Scientist: The target is an acetyltransferase, with this sequence: MILPVAGADPTLRPSFSFRNRLARGAWGLCWVLFFRTSPRPFHAWRSLLLRLFGATLGTACHFYPKSKIWAPWNLTCEDRVSVGDDAELYNPSHFYLASHCIISQGAYLCGASHDYNDREFAMISFPMKIGAYAWICARAIVHPRVNVGTGAILGLGSIATSDLEPFGIYVGLPARKVKERLRASVPEQYRHH

The starting design is a minibinder of 63 residues: DMEGSFAAKFKLTFMIAYLYGLKKSGEASDEAIEAQAKKIMKHAKDNGIDEDSVQAVIDYILQ

Here is the predicted structure of the unmutated complex.
């Protein structure tokens, strides 16, 4: 018989470390004082601020002033990633945004949920990958455990609850594939994913 | 330590904001602007901050 392993004290919740809470506070202050207040064309400045707090960013990324990044130290972007105003990257686990992907205004990428099978209702976080040339349209939502394939499009206001196939165009609540994006719309090296 | 790292990061951001103010005012001498840019780069180097990223921001301010 396998006995339950004596685990964490039931009064201890899965939570973020003191260092994480401190870093989050410092980033929040930086965001309020320097990031969201910056002139709209000043993308190099906002990229520097993200890098100071641990983000790995390629060249020419465009993070607009009201974009919300929960944890810059959990963010890797390739070249020319765009994140619009009021878009939110809720990334307690690592988010990887590949080259030329677009996260449009007000979109929400959710990297965490709670384990409803856990007595303590423990928070659980998931990494997320957004493929090259993918387009998460305005006010769209990407659920935890969902990855978005290269060239995939999630339509305006849609909610993705499962992975998006490369070059699929998905719409709805929940989102369903409704057509295929032309692969010629992206450079040749990305067409075979 | 993390506290010192945050202090260095915020100091850098204030130093860059000051450079922007000097340039935007139109009243600062070229020498004052260059001196501030050098202070920013030295601070970045002394604290292990990515110098290329900082230089890109300085270049944008001074264009």
């Amino acid at each position: 018989m396998i006995l339950p392993v004596a685990g964490a004290d039931p009064t201890l919740r899965p939570s973020f470390s003191f260092r994480n809470r401190l870093a989050r506070g410092a980033w929040g202050l930086c965001w309020v004082l320097f990031f969201r207040t910056s002139p709209r064309p000043f993308h190099a400045w906002r990229s520097l601020l993200l890098r100071l707090f641990g983000a790995t960013l390629g060249t020419a990324c465009h993070f607009y002033p009201k974009s919300k990044i929960w944890a810059p130290w959990n963010l890797t972007c390739e070249d020319r990633v765009s994140v619009g105003d009021d878009a939110e990257l809720y990334n307690p686990s690592h988010f990887y945004l590949a080259s030329h992907c677009i996260i449009s205004q007000g979109a929400y990428l959710c990297g965490a949920s709670h384990d409803y099978n856990d007595r303590e209702f423990a928070m659980i976080s998931f990494p997320m990958k957004i493929g090259a040339y993918a387009w998460i349209c305005a006010r769209a939502i990407v659920h935890p455990r969902v990855n978005v394939g290269t060239g995939a499009i999630l339509g305006l206001g849609s909610i993705a609850t499962s992975d998006l196939e490369p070059f699929g165009i998905y719409v709805g609540l929940p989102a369903r594939k409704v057509k295929e994006r032309l692969r010629a719309s992206v450079p040749e090296q990305y067409r075979h994913h | 330590d993390m506290e010192g790292s945050f202090a260095a990061k915020f100091k850098l951001t204030f130093m860059i904001a000051y450079l922007y103010g000097l340039k935007k005012s139109g009243e600062a001498s070229d020498e004052a602007i260059e001196a501030q840019a050098k202070k920013i780069m030295k601070h970045a180097k002394d604290n292990g901050i990515d110098e290329d990223s900082v230089q890109a921001v300085i270049d944008y301010i001074l264009q």

How does it sit on the target?

Colleague: All the structures and binding effects here are computed predictions, not laboratory measurements. The binder covers a largely hydrophobic, helical surface. Along its first helix, M2 meets target R19 and L22, F6 meets L22, A23, A26 and F53, and F10 meets A26, L29, C30 and F34. Binder T13, F14 and I16 gather around target F34 and W45. Binder K9, L12 and the loop residue I49 surround target L52, with K9 hydrogen bonding to its backbone. From the third helix, S53 hydrogen bonds to target R51, while V54, V57, Y60 and I61 together cover target F42, A44, W45 and L48.

Scientist: With that as the baseline, what do T13K and F14L in the first helix do?

Colleague: They are expected to hurt badly. Binder T13 lies against target F34 and W45, and F14 against F34, but the variant has no reliable placement. A charge among aromatic rings is a plausible cause, though the two mutations are not separated.

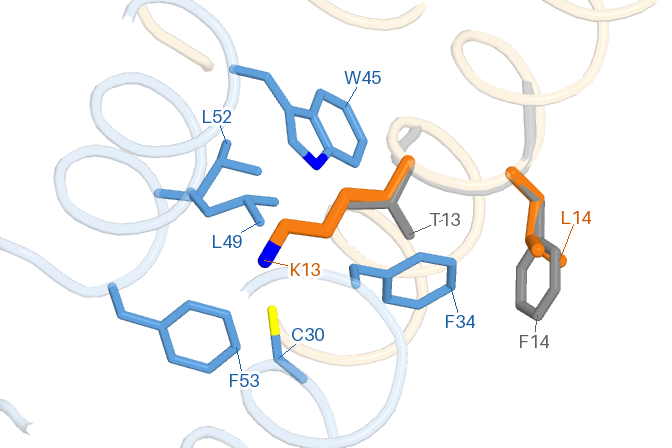
T13K and F14L, overlaid on the earlier pose, with old side chains gray, new ones orange, and target C30, F34, W45, L49, L52 and F53 blue. These views use one predicted model apiece and draw its polar contacts as dashes; the text follows the consensus of the predictions, so the two can differ.

Scientist: What about Y60M, in the third helix?

Colleague: That should help a great deal, and it becomes the baseline. Methionine touches target F42, as tyrosine does. Around it, binder Y20 gains contact with F42 while V57 and I61 lose theirs, so the slimmer, flexible side chain may let this end settle differently against the target's loop.

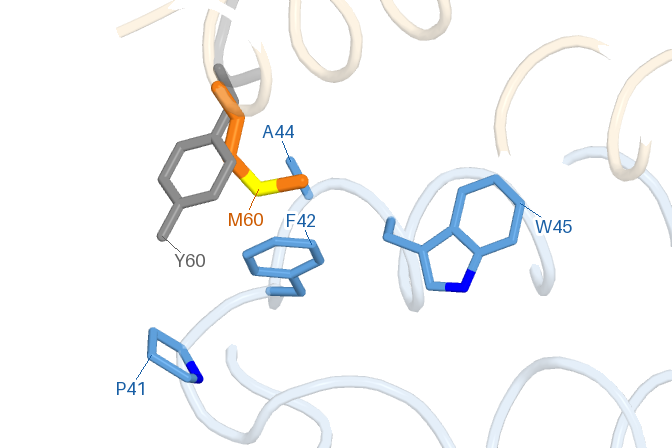
Y60M beside target P41, F42, A44 and W45.

Scientist: And M60V at the same position?

Colleague: It is predicted to hurt severely, so methionine stays. Valine gives up target F42 and only grazes A44. It is probably too short to reach the ring, and its branching near the backbone suits a helix less well.

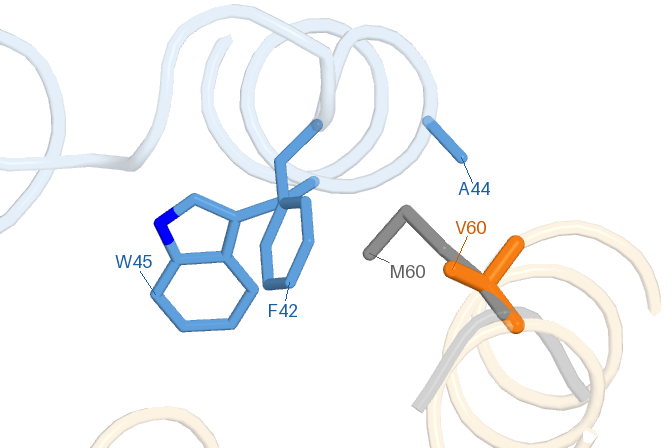
M60V with target F42, A44 and W45.

Scientist: How does the round with M2Y and I16E, both in the first helix, turn out?

Colleague: The pair is expected to do serious harm. In this baseline, binder M2 touches target F53 and W73, and I16 rests on W45. After the mutations, the binder's position is uncertain. Glutamate would be a poor partner for tryptophan's broad ring, but the tyrosine could contribute too.

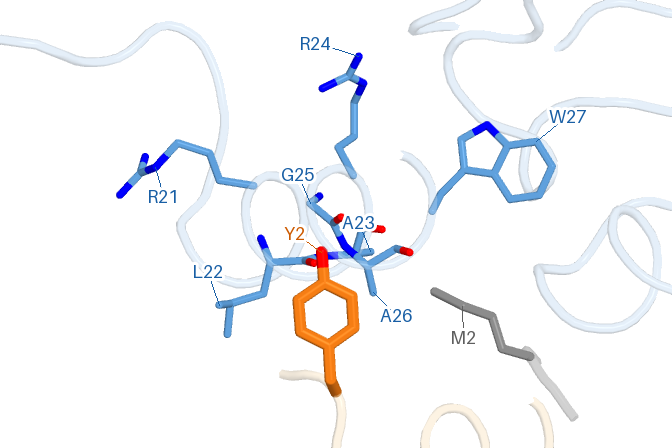
M2Y, overlaid on the earlier pose, near target R21, L22, A23, R24, G25, A26 and W27.

Scientist: What does F14A do alone?

Colleague: The prediction is that it hurts. Binder F14 leans on target F34, whereas alanine makes no lasting contact. Losing the packing between the rings is the likely cost, and F14 is kept.

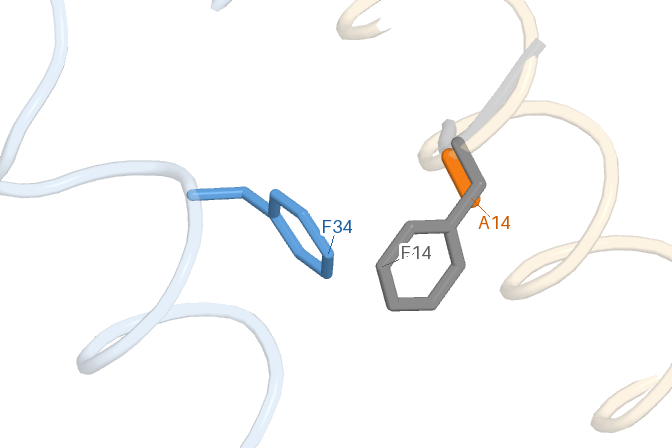
F14A next to target F34.

Scientist: And F10L, one helical turn earlier?

Colleague: Predicted binding is about the same, and the baseline stands. Binder F10 here spans target A26, L29, C30, F34 and F53. Leucine holds none of these consistently, and binder F6 loses target A23. The contacts don't explain why this costs so little.

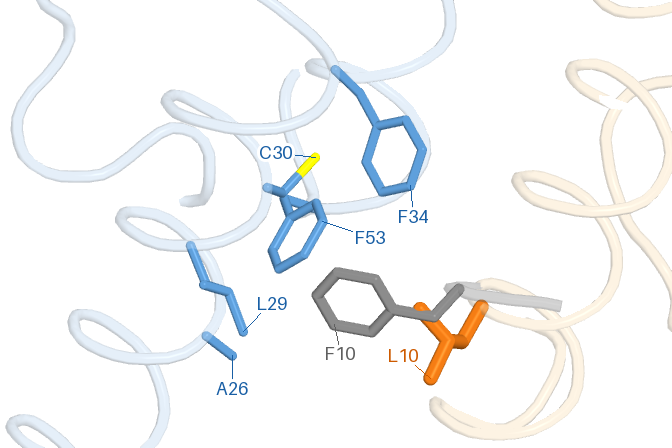
F10L facing target A26, L29, C30, F34 and F53.

Scientist: Suppose T13K comes with nearby M15Q?

Colleague: That is expected to hurt greatly. Binder M15 has no regular target partner, T13 has F34 and W45, and the variant finds no dependable pose. Both rounds containing T13K behave alike, which casts suspicion on the lysine without isolating it.

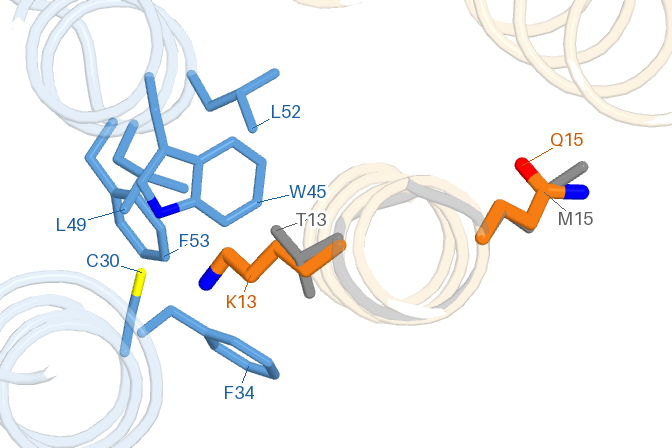
T13K and M15Q, overlaid on the earlier pose, with target C30, F34, W45, L49, L52 and F53.

Scientist: What happens with F10V?

Colleague: It should make little difference, so F10 remains. Like leucine, valine lets go of the target patch around A26 and C30, and binder F6 loses target A23. Binder M60 also gains target W45. Position 10 seems to tolerate smaller hydrophobic residues, so a broad contact need not be an essential one.

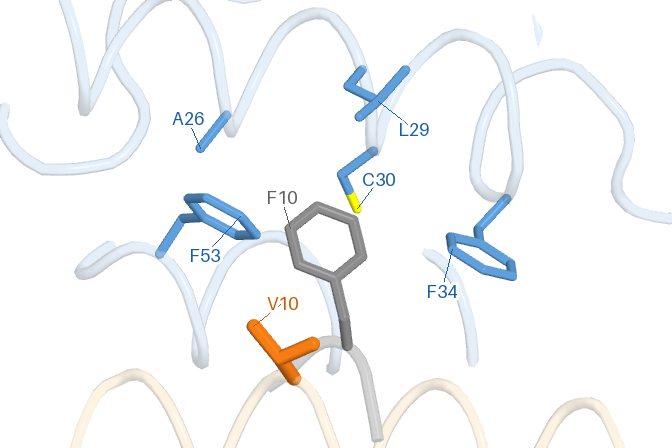
F10V opposite target A26, L29, C30, F34 and F53.

Scientist: How about K9F with F14L, along the first helix?

Colleague: Together they are predicted to hurt a lot. Binder K9 lies against target L52 and F53 and hydrogen bonds to the L52 backbone, while F14 meets target F34. The variant cannot be placed with confidence. A phenylalanine side chain cannot donate that bond, and leucine may cover F34 less well, so either could matter.

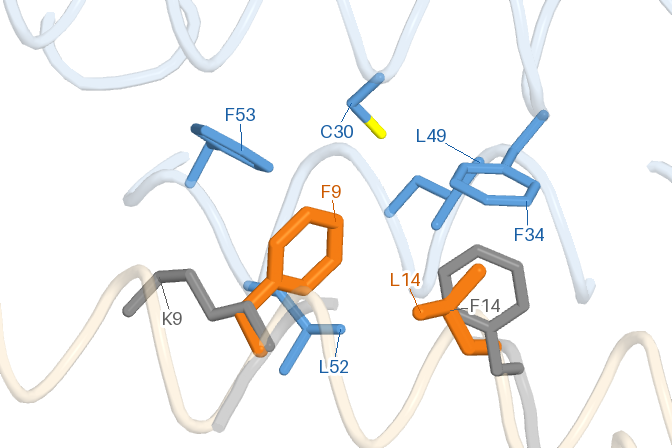
K9F and F14L with target C30, F34, L49, L52 and F53.

Scientist: And F6Y, near the start of that helix?

Colleague: This mutation is expected to help, and it joins Y60M in the baseline. Both rings sit against target L22, A23, A26 and F53. Tyrosine keeps the aromatic packing and adds a hydroxyl, but the unchanged contacts leave the gain unexplained.

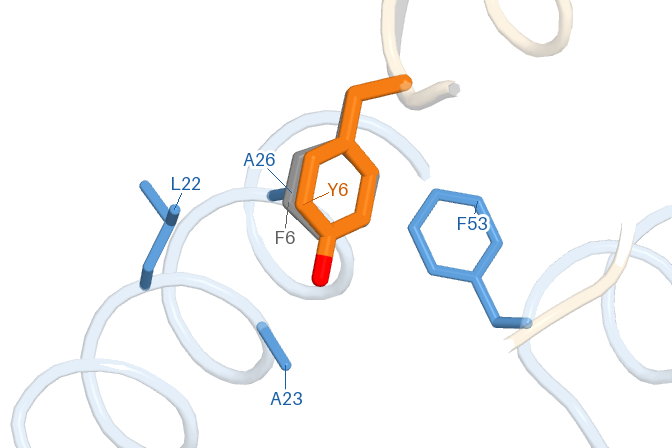
F6Y against target L22, A23, A26 and F53.

Scientist: What comes of A7D in the first helix, with M60Y?

Colleague: A large loss in predicted binding. Binder A7 has no stable target contact, M60 touches target F42, and the variant has no clear pose. Restoring tyrosine reverses an earlier large gain, so it probably hurts here, though aspartate may also weaken the helix.

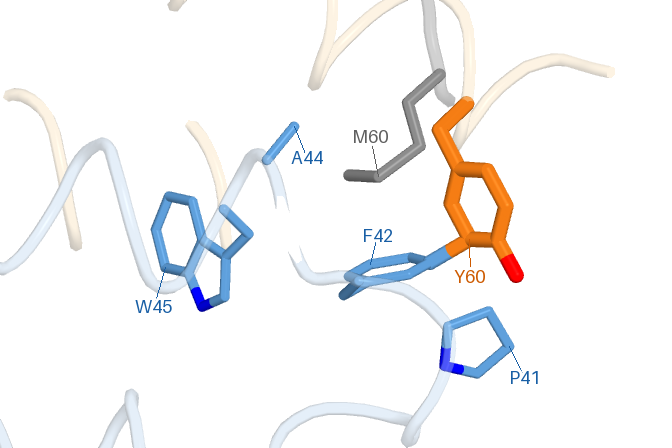
M60Y near target P41, F42, A44 and W45.

Scientist: And the round with F10D and Y20L, both in the first helix?

Colleague: These should hurt heavily. Binder F10 covers the target patch around A26 and C30, and Y20 reaches target F42. With both changed, no convincing arrangement emerges. Tolerance of leucine and valine at position 10 may not extend to a buried charge, but losing the Y20 ring is another possible cause.

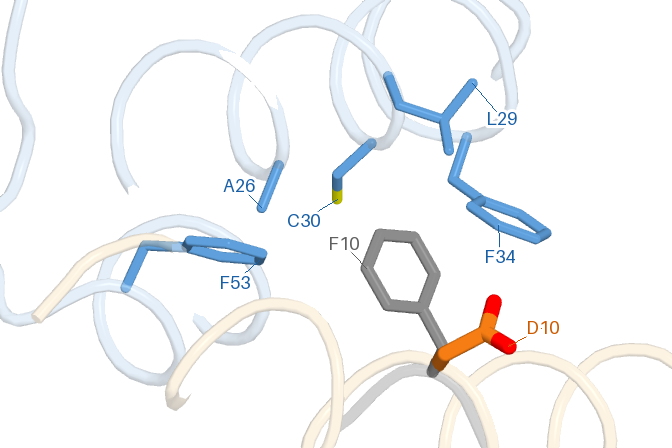
F10D, overlaid on the earlier pose, with target A26, L29, C30, F34 and F53.

Scientist: What if Y6V is paired with S53L in the third helix?

Colleague: The expected harm is large. Binder Y6 covers target L22, A23, A26 and F53, and S53 hydrogen bonds to target R51, whereas the variant's placement is unresolved. Valine offers much less surface and leucine has no hydroxyl, so both helices may lose some hold.

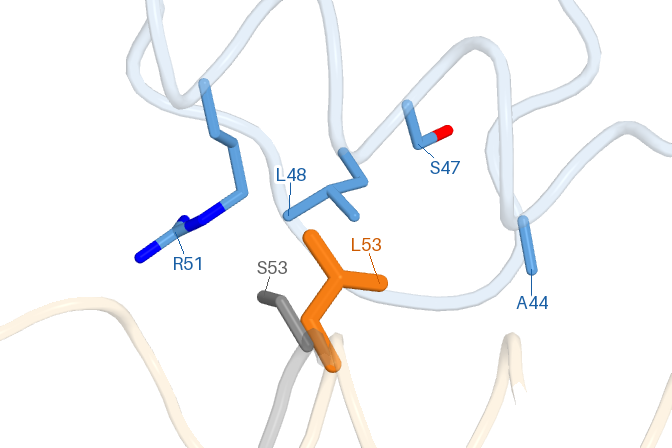
S53L beside target A44, S47, L48 and R51.

Scientist: And M2I with S53M?

Colleague: They too are predicted to hurt sharply. Neither methionine nor isoleucine at binder position 2 keeps a target contact here. Binder M53 rests on target S47, L48 and R51, but serine's hydrogen bond to R51 is gone. That suggests the small polar residue is worth more than added packing, although M2I may play a part.

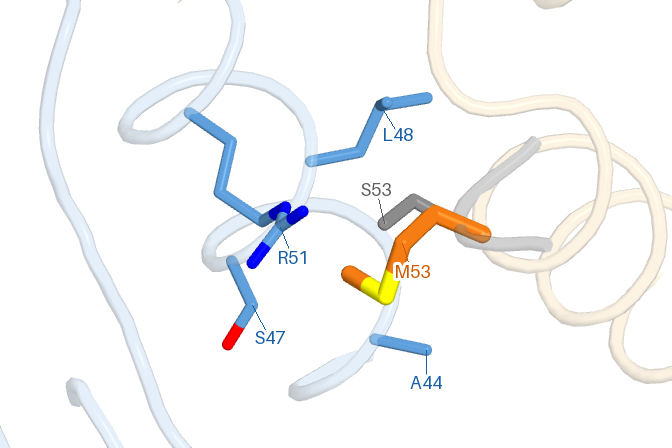
S53M with target A44, S47, L48 and R51.

Scientist: What does A17K do in the first helix?

Colleague: It is expected to be roughly neutral and is not carried forward. Alanine has no persistent contact, while lysine reaches target F34. Perhaps its carbon chain can lie on the ring with the charge left in water, gaining and costing little.

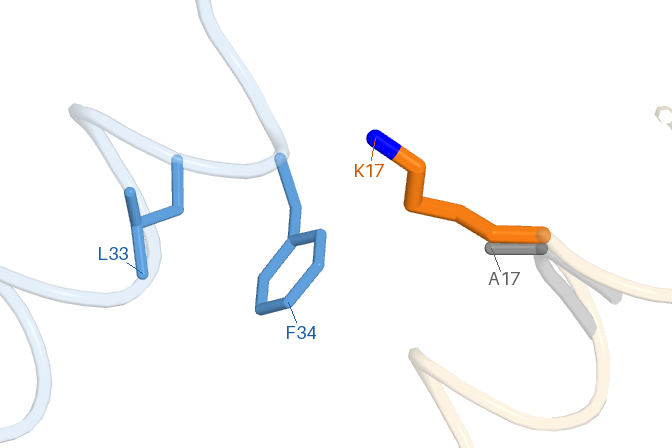
A17K near target L33 and F34.

Scientist: How do E3L in the first helix and I49F in the loop fare?

Colleague: The pair should help, and both enter the baseline. Binder E3 has no regular partner, while L3 brushes target L22, and binder M2 regains target R19 and L22. Binder F49 meets target L52, as isoleucine does. More hydrophobic coverage at either site could be responsible.

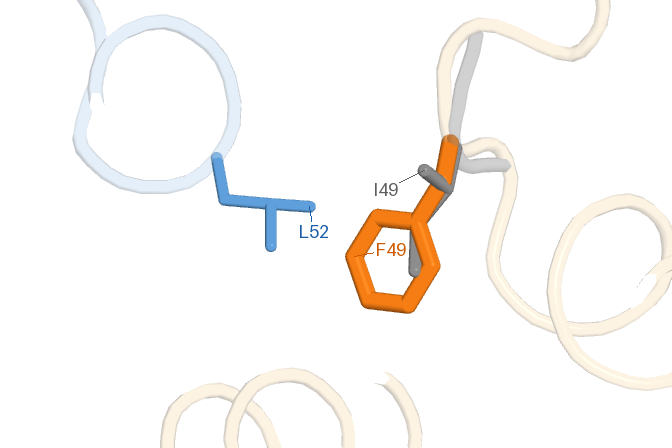
I49F against target L52.

Scientist: And T13M?

Colleague: It is predicted to help, and it is kept. Threonine touches target F34 and W45, and methionine holds both while extending to C30, L49, L52 and F53. A long, uncharged side chain appears to fill the hydrophobic space between the target's helices, where lysine would have to bury a charge.

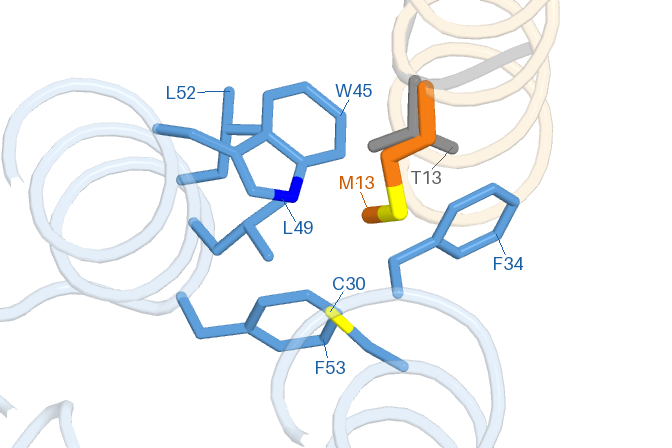
T13M among target C30, F34, W45, L49, L52 and F53.

Scientist: Which design ranks highest overall?

Colleague: The one carrying E3L, F6Y, T13M, I49F and Y60M. Its interface is modelled with confidence, and it is expected to bind far better than the start. Its sequence is: DMLGSYAAKFKLMFMIAYLYGLKKSGEASDEAIEAQAKKIMKHAKDNGFDEDSVQAVIDMILQ

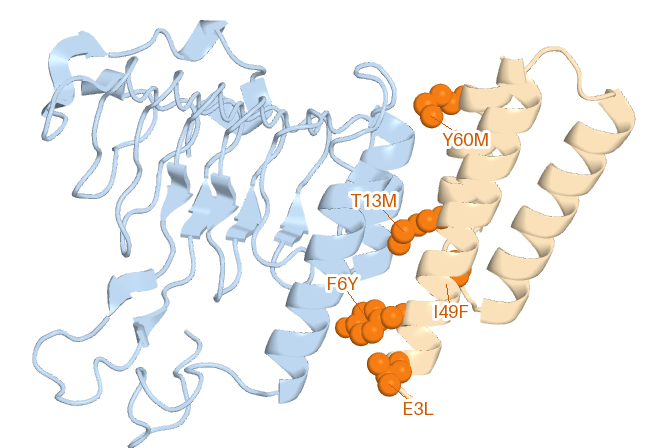
The whole final complex, with the target pale blue, the binder pale orange, and side chains that differ from the start as orange spheres.

Scientist: So what does this target want from a binder?

Colleague: The predictions favor a hydrophobic face with side chains that reach their partners. The clearest preferences are methionine at binder position 60 against target F42, methionine at 13 among target F34, W45 and F53, tyrosine at 6 by target L22 and A26, and phenylalanine over alanine at 14. Binder L3 and F49 are favored as a pair, while position 10 accepts phenylalanine, leucine or valine.

Less directly, the paired mutations support keeping binder K9 at target L52, I16 at W45, Y20 at F42, and the small, hydrogen-bonding S53 at R51. The predictions argue against valine or tyrosine at binder position 60 and, again only from pairs, against charges at 10, 13 and 16, where the binder faces the target's hydrophobic surface.